A nanobody against a RidA family protein

The target is a RidA family protein from Myxococcia.

Target sequence: MQTQYDDWHIAPGLLVGDTLYCSGQIGIGPDGSLSSDPATQFAQAFETVGKILEAAGGGFEDIVEISSFHIDLLDHMETFTKTRAHYIQKPYPAETAVGVAELGIPGALVEIKATAVLQGSQE

Starting nanobody, numbered sequentially and not by an antibody scheme: DVQLQASGGGSVQAGGSLRLSCVASQNISSFWGIGWYRQVPGSQRERVALIFFDQENYAGSVEGRFTISRDNAKNSIYLQMNNLKPEDSAVYYCRAVFDDDYWGQGTQVTVSS

The two are predicted to dock like this:
Amino acid sequence: MQTQYDDWHIAPGLLVGDTLYCSGQIGIGPDGSLSSDPATQFAQAFETVGKILEAAGGGFEDIVEISSFHIDLLDHMETFTKTRAHYIQKPYPAETAVGVAELGIPGALVEIKATAVLQGSQE
Amino acid sequence: DVQLQASGGGSVQAGGSLRLSCVASQNISSFWGIGWYRQVPGSQRERVALIFFDQENYAGSVEGRFTISRDNAKNSIYLQMNNLKPEDSAVYYCRAVFDDDYWGQGTQVTVSS
Repeated sequence: MQTQYDDWHIAPGLLVGDTLYCSGQIGIGPDGSLSSDPATQFAQAFETVGKILEAAGGGFEDIVEISSFHIDLLDHMETFTKTRAHYIQKPYPAETAVGVAELGIPGALVEIKATAVLQGSQE
Repeated sequence: DVQLQASGGGSVQAGGSLRLSCVASQNISSFWGIGWYRQVPGSQRERVALIFFDQENYAGSVEGRFTISRDNAKNSIYLQMNNLKPEDSAVYYCRAVFDDDYWGQGTQVTVSS
């Protein structure tokens, strides 16, 4: 995450007032690796989004809009839907999911971008 | 594992100032979110001031009166609280977030009118 900021000049998240703009996150794990298993990649992408939310004082329940960009979306749709359900619960955000020709990192299968509106109090 | 120790609370008259300190057991300069929350009994903790990926963010109720800062050499986070009001009375907690979520012990701030 810090590499993204210093090397690519992209903030992992930008907090303006109570609104958090998360940059797109791919499924790179804590060790810096990208799994060949789609379920693992999808979960790691959501985990990273969740960590950015947490650092801003929020959670998944604060997401108002989510977009996902996929390699081979239709082949992975069922796996992605199951993974997403673990993280995204009611009330559901506005959502877009689309297939793309490529993502910015070789082997990446998803990139997830979220916008959240944080409440003033957290526990 | 990171341990946070908050201090600097106390009693002050309205209009006064206090400076809270929070010392981390290790370097936290690369943490994604470090800052201060406060809680009045019976209420949820609320964000007061946060350094989030090098961006300062303040609750509207304290903007212009409170200043968050850090000293990486001392593994410390500070909250300078000026022009204190009775509604600022609360237990103040420091927090640091990276791979996990770490909270300090609270320090009581009491502002008498």

All structures and binding outcomes here are predicted by computation, and none is measured.

The first design changes the binder's Phe53 to Ser, Asp54 to Ser and Arg95 to Asn. Phe53, in CDR2, rests against target Pro12 and Ile52, Asp54 has no lasting contact, and Arg95, in CDR3, hydrogen-bonds to the backbone of target Glu54. By the model's reckoning, the variant is a far weaker binder than the starting nanobody, which remains the working design. Ser53 bonds to the backbone of target Gly13, but the ring's packing is gone, and neither Ser54 nor Asn95 holds the target. Lost nonpolar contact may contribute, though the three mutations cannot be judged separately.

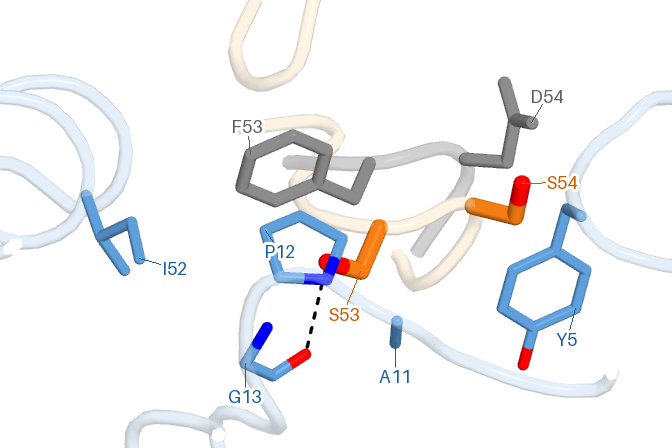
Phe53 to Ser and Asp54 to Ser, with old side chains in gray, new ones in orange, and target residues including Pro12, Gly13 and Ile52 in blue. Here and below, any dashes link polar atoms that lie close in one sampled model; the text counts only contacts that most of the models share.

The next mutation is Asn57 to Leu. This CDR2 asparagine lies against target Leu15 and hydrogen-bonds to the backbone of target Gly17. The predicted effect on binding is unfavorable. Leucine keeps the Leu15 contact but has no polar group for Gly17, and the salt bridge from binder Arg47 to target Asp18 also disappears. The amide probably anchors this part of the interface.

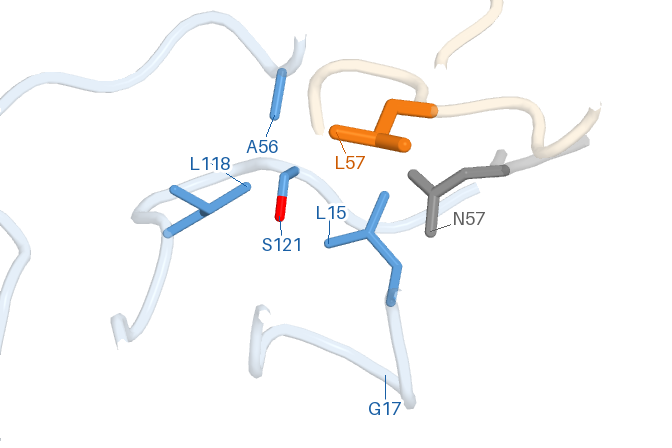
Asn57 to Leu, beside target Leu15 and Gly17.

Phe52 to Leu alters a CDR2 ring that touches target Gly13, Leu14, Leu15 and Leu20 in the strands and Ile52, Ala55 and Ala56 in a helix. The variant's affinity is estimated to be higher, and it becomes the working design. Leucine retains only the alanine contacts, while binder Arg47 gains target Leu15 and the Gly17 backbone, and binder Phe53 reaches target Gly13. The side chain's own contacts do not explain the gain, which may come from its neighbors settling differently.

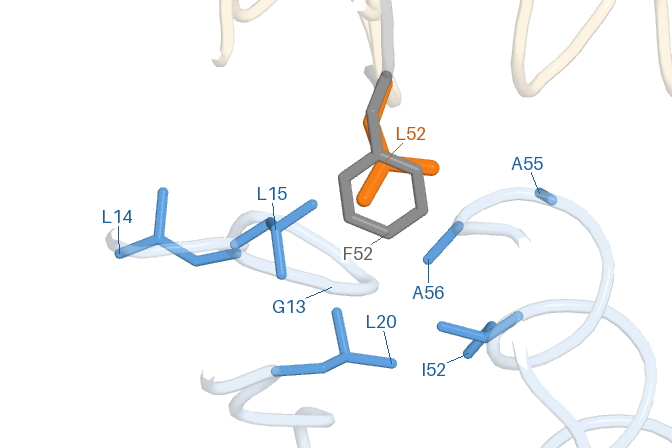
Phe52 to Leu, among target Leu15, Leu20, Ile52, Ala55 and Ala56.

Binder Phe53 now touches target Met1, Pro12, Gly13 and Ile52, and the next design changes Phe53 to Asp. This mutation should make binding much weaker. The model finds no reliable placement for the binder, so no new contacts can be assigned. A small carboxylate, costly to strip of water, is probably a poor match for this nonpolar patch.

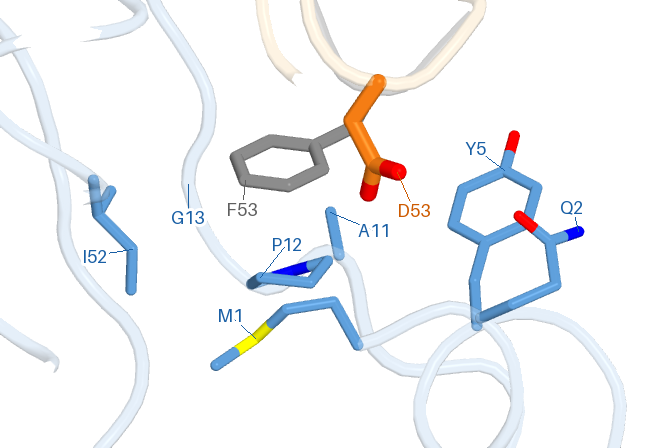
Phe53 to Asp, laid onto the earlier design's pose near target Met1, Pro12, Gly13 and Ile52.

Another design combines Gly33 to Ser, Leu52 to Gly and Asn57 to Thr. Gly33, in CDR1, grazes target Ala55, Leu52 covers target Ala55 and Ala56, and Asn57 bonds to the target backbone at Leu15 and Gly17. The model rates this a far weaker binder than the working design. The nanobody sits differently: Ser33 packs against Ala55 and bonds to its backbone, but Gly52 and Thr57 scarcely reach the target. Removing a nonpolar support and a polar anchor together may release CDR2, though each mutation's share is unknown.

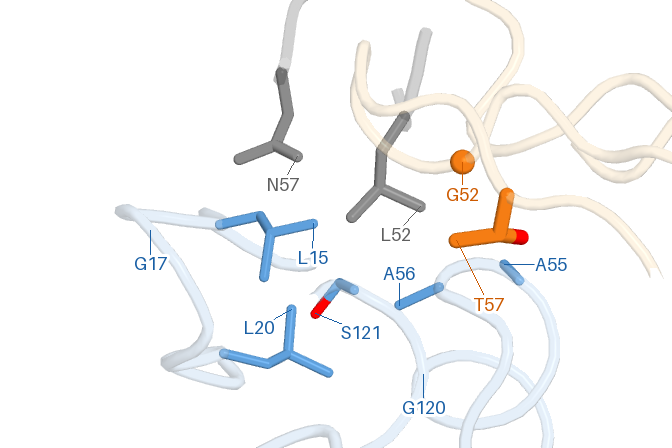
Leu52 to Gly and Asn57 to Thr, with target Leu15, Gly17, Ala55 and Ala56.

Gly33 to Pro, Phe53 to Tyr and Asp54 to Glu are made together. Gly33 and Asp54 only brush target Ala55 and Gln2, respectively, while Phe53 covers the patch around target Pro12. The combination is predicted to be strongly unfavorable. Pro33 meets Ala55, and both Tyr53 and Glu54 hydrogen-bond to target Tyr5, the former through its backbone. The ring keeps Pro12 but leaves target Met1, Gly13 and Ile52, and binder Trp32 and Leu50 lose helix contacts. The new bonds apparently fail to repay the lost packing, though no single mutation can be blamed.

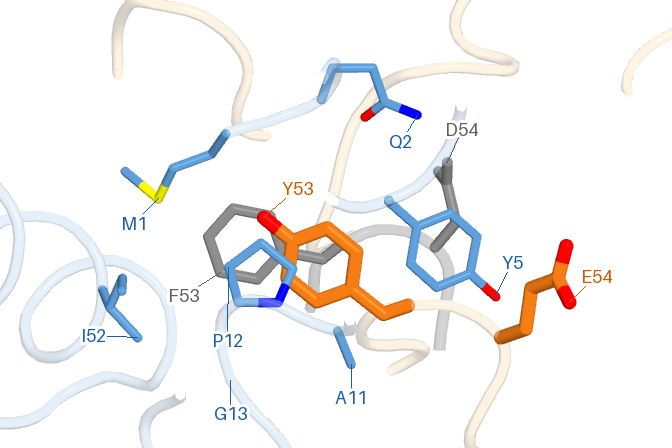
Phe53 to Tyr and Asp54 to Glu, with target Tyr5, Pro12, Gly13 and Ile52.

Phe53 to Met puts a flexible nonpolar chain in place of the ring lying on target Met1, Pro12, Gly13 and Ile52. The estimated affinity is far lower than that of the working design. No dependable bound arrangement emerges. Hydrophobicity alone seems insufficient, and the flat, rigid shape of the ring may matter as well.

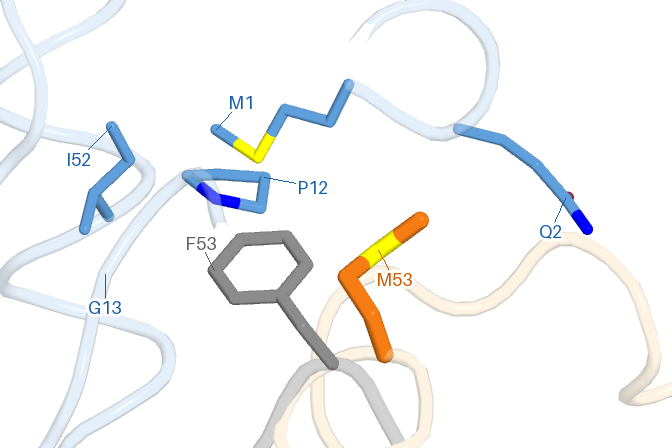
Phe53 to Met, near target Met1, Pro12, Gly13 and Ile52.

Phe53 to Arg offers the same target patch a long side chain with a flat, positive tip. The mutation is expected to weaken binding greatly. Again the model cannot place the binder with any certainty. The guanidinium group is planar like a ring, but its charge probably finds no compensation among these nonpolar residues.

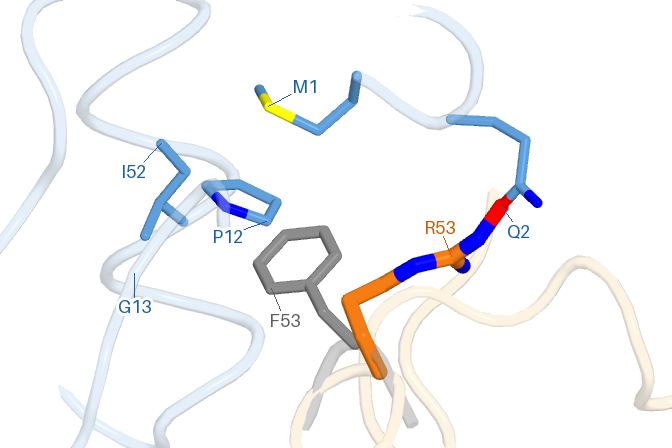
Phe53 to Arg, near target Met1, Gln2, Pro12 and Ile52.

The next design carries Phe53 to Tyr, Asp54 to Leu and Arg95 to Phe. The old residues respectively cover the target's Pro12 patch, graze its Gln2 and bond to its Glu54 backbone. By the model's reckoning, this is a much weaker binder than the working design. Its position on the target is too uncertain for contacts to explain why. Both designs containing Tyr53 fare badly, but neither isolates the added hydroxyl.

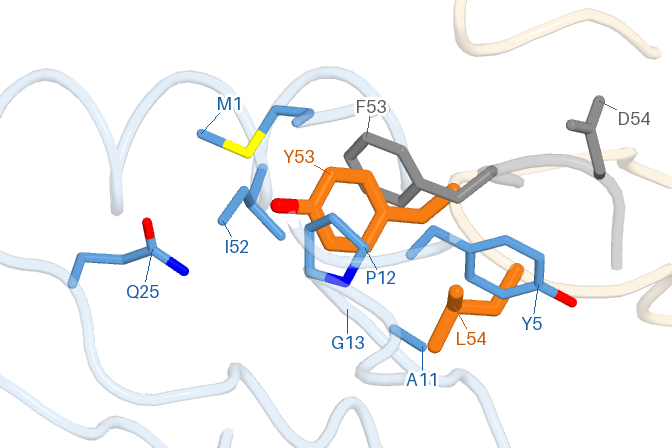
Phe53 to Tyr and Asp54 to Leu, laid onto the earlier design's pose near target Tyr5, Pro12 and Ile52.

Leu52 to Val shortens the binder side chain resting on target Ala55 and Ala56. The prediction is essentially no effect, and leucine stays. Valine keeps both alanines and adds target Leu15, while neighboring binder residues trade some contacts. The site appears to accept more than one nonpolar shape.

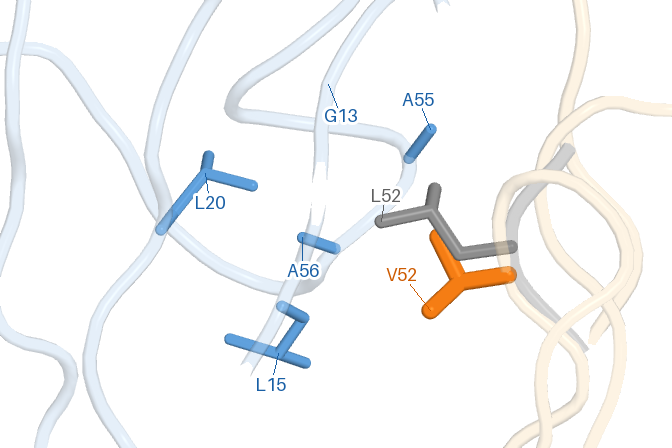
Leu52 to Val, with target Leu15, Ala55 and Ala56.

Asn57 to Tyr replaces the amide that bonds to the target backbone at Leu15 and Gly17. Affinity is estimated to fall below that of the working design. Tyrosine still packs against Leu15 and bonds to it, but both this position and binder Arg47 lose their bonds to Gly17. Leucine here also gave up Gly17, which suggests that this backbone contact is what favors asparagine.

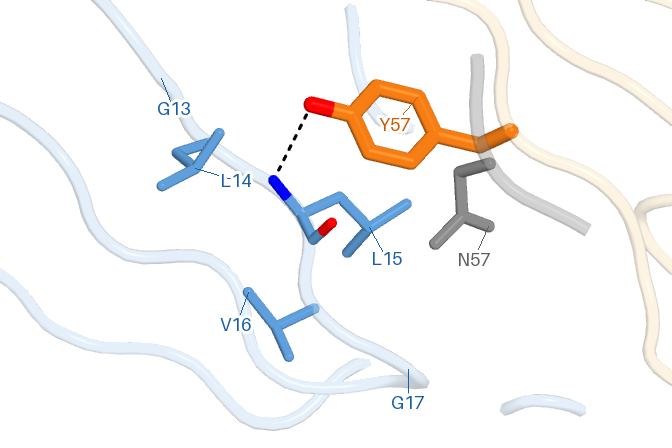
Asn57 to Tyr, alongside target Leu14, Leu15, Val16 and Gly17.

Leu52 to Gly, now on its own, removes the side chain covering target Ala55 and Ala56. This should make binding far weaker. Glycine only skims target Leu15 and Ala55, and the nanobody shifts to another orientation. Some nonpolar bulk seems necessary to seat CDR2, and this mutation could by itself account for the earlier triple design that contained it.

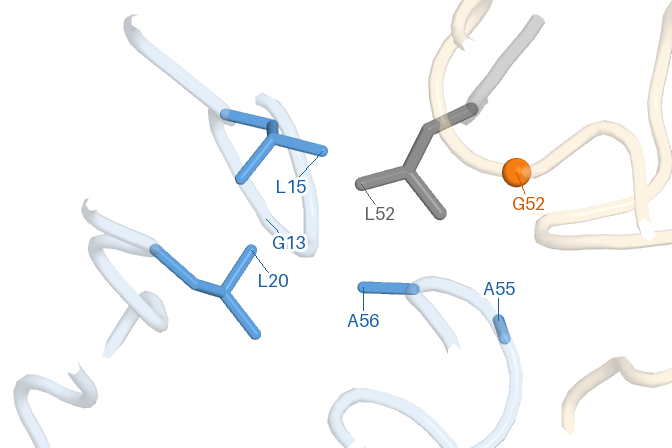
Leu52 to Gly, with target Leu15, Leu20, Ala55 and Ala56.

Asp101 to Ala changes a CDR3 residue that has no persistent contact in the working design, although it lay near target Glu54 in the starting complex. The model judges the variant a stronger binder, and Ala101 is carried forward with Leu52. Alanine packs against Glu54. The likely benefit is that a small neutral group can approach this glutamate without the repulsion a second carboxylate would meet.

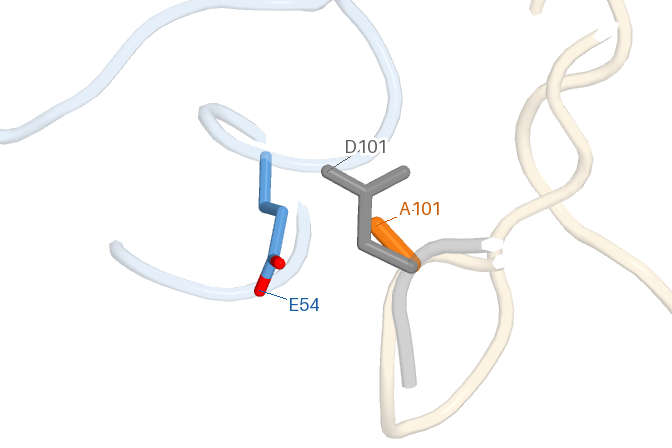
Asp101 to Ala, beside target Glu54.

Leu52 to Phe returns the original ring to the position over target Ala55 and Ala56. The computed effect is about neutral, so the working design keeps leucine. The ring regains its broad contact with strands and helix, and binder Gln55 bonds to the target backbone, but binder Arg47 and Phe53 lose contacts. These changes may cancel. Leucine's earlier advantage does not recur alongside Ala101, so it seems to depend on context.

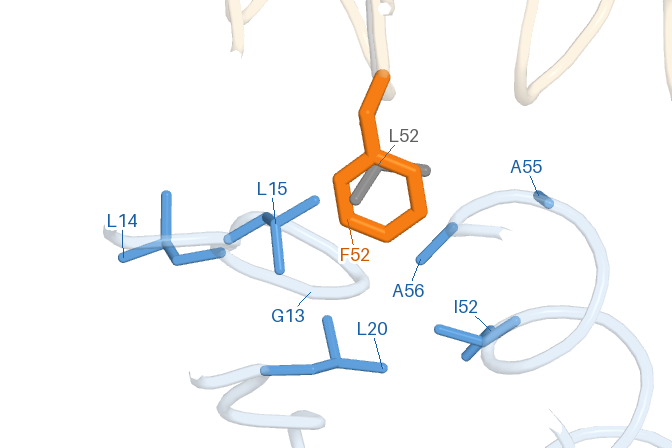
Leu52 to Phe, among target Leu14, Leu15, Leu20, Ile52, Ala55 and Ala56.

Gln55 to Asn in CDR2 comes with Val97 to Ala and Asp100 to Gly in CDR3. Gln55 lightly touches target Tyr5, Ala11 and Leu14, Val97 rests on target Glu54 and Ala55, and Asp100 has no stable partner. The estimated affinity is higher, and all three mutations enter the working design. Asn55 packs against Leu14 and the Gly100 backbone bonds to Glu54, while Ala97 makes only faint contact and binder Asp99 loses a salt bridge to target Lys51. Smaller side chains may let the loops fit more closely, but none can be credited alone.

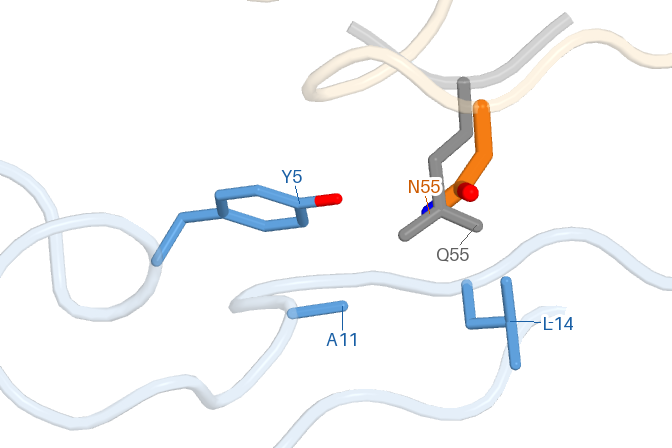
Gln55 to Asn, with target Tyr5, Ala11 and Leu14.

Phe53 to Leu substitutes a branched aliphatic group for the ring, which now lies on target Pro12, Gly13 and Ile52. The mutation is expected to make binding weaker. Leucine touches target Met1 and Pro12 but misses Gly13 and Ile52. It probably supplies part of the nonpolar contact without spanning the patch.

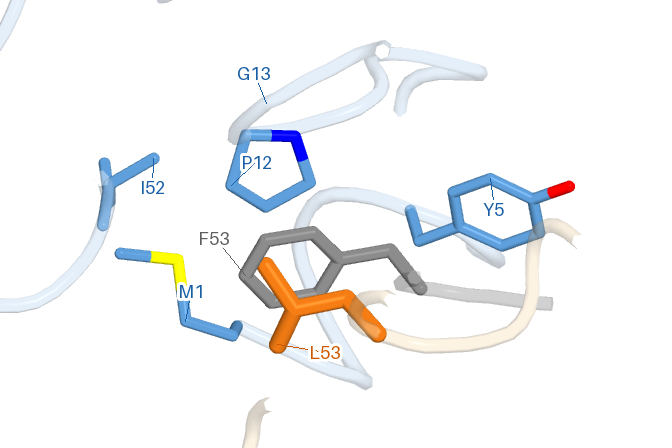
Phe53 to Leu, near target Met1, Pro12, Gly13 and Ile52.

Phe53 to Pro exchanges the same aromatic group, on the same target patch, for a small ring fused to the backbone. In the model, the variant is a far weaker binder than the working design. Proline meets target Gln2 and Pro12, and binder Trp32, Asp54 and Asn55 pick up contacts. These apparently cannot replace the reach to target Gly13 and Ile52, and proline may also constrain the loop.

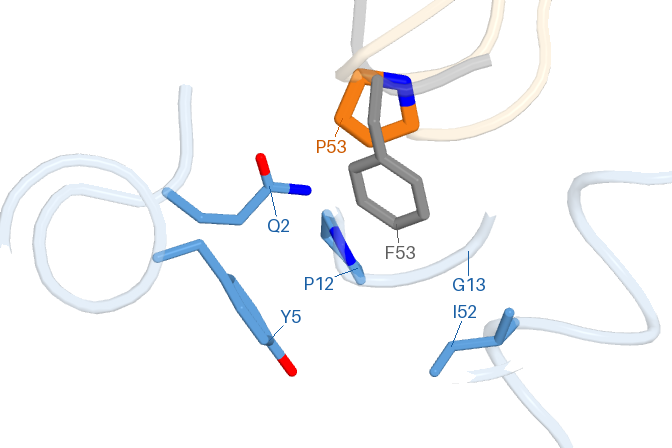
Phe53 to Pro, near target Gln2, Tyr5, Pro12 and Ile52.

Asp99 to Asn neutralizes a CDR3 residue in marginal contact with target Lys51 and Glu54. No appreciable effect is predicted, and Asp99 stays. Asparagine hydrogen-bonds to Lys51. With opposite target charges nearby, removing the binder's charge may give up about as much attraction as repulsion.

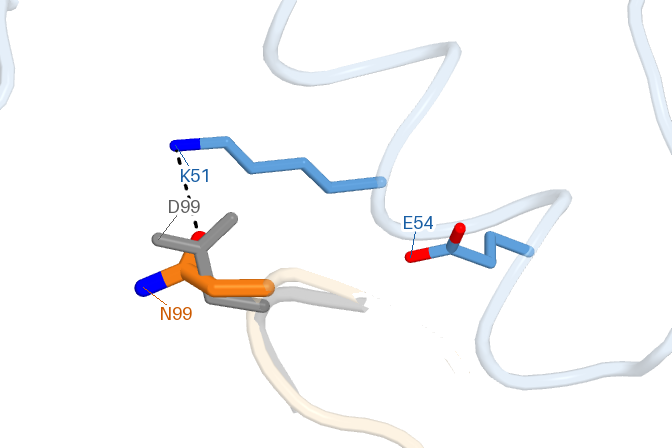
Asp99 to Asn, with target Lys51 and Glu54.

Gly100 to Glu adds an acidic side chain where the binder's backbone bonds to target Glu54. Affinity is estimated to be close to that of the working design, which keeps glycine. The backbone bond is lost and Glu100 hardly meets Glu54, but binder Arg95 forms a salt bridge with that target residue and binder Asp99 settles against target Lys51. These gains may offset the loss, and a negative charge appears tolerable at this position.

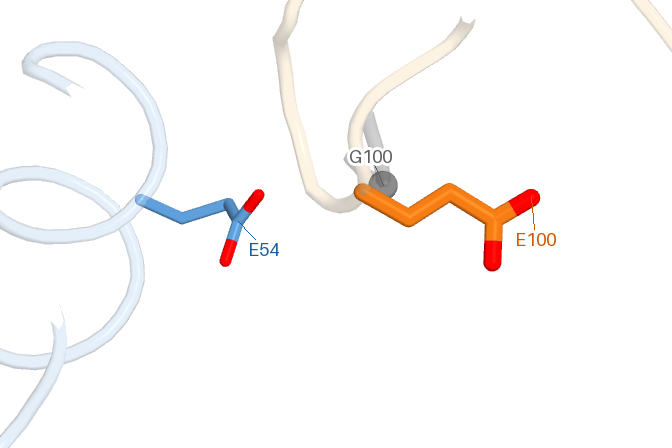
Gly100 to Glu, beside target Glu54.

The best design overall carries Phe52 to Leu, Gln55 to Asn, Val97 to Ala, Asp100 to Gly and Asp101 to Ala. It is predicted to bind far better than the starting nanobody, and its interface is modelled with confidence.

Final sequence: DVQLQASGGGSVQAGGSLRLSCVASQNISSFWGIGWYRQVPGSQRERVALILFDNENYAGSVEGRFTISRDNAKNSIYLQMNNLKPEDSAVYYCRAAFDGAYWGQGTQVTVSS

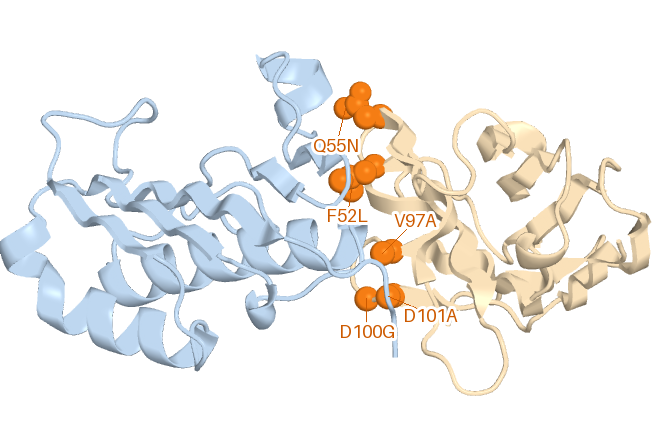
The whole final complex, with the target in pale blue, the binder in pale orange and the side chains that differ from the start as orange spheres.

The predictions favor a binder whose CDR2 covers the nonpolar surface between the target's strands and helix and bonds to the adjacent backbone. Binder position 53 is the most demanding of those tested. Phenylalanine spans target Pro12, Gly13 and Ile52, leucine does worse, and methionine, proline, aspartate and arginine do far worse. Serine and tyrosine appear only in unfavorable combinations. Binder position 52 calls for a nonpolar side chain over target Ala55 and Ala56, where leucine, valine or phenylalanine serves and glycine is to be avoided. At binder position 57 the predictions prefer asparagine, bonded to the backbone of target Leu15 and Gly17, to leucine or tyrosine.

In CDR3, the predictions favor a small neutral residue over aspartate at position 101, next to target Glu54, while positions 99 and 100 tolerate either neutral or acidic residues. Binder Asn55, Ala97 and Gly100 are supported as a set. Binder Trp32, Arg47, Leu50 and Arg95 also contact the target in the final model, although none is tested alone. Extra hydrogen bonds are not predicted to make up for losing the nonpolar packing of binder positions 52 and 53.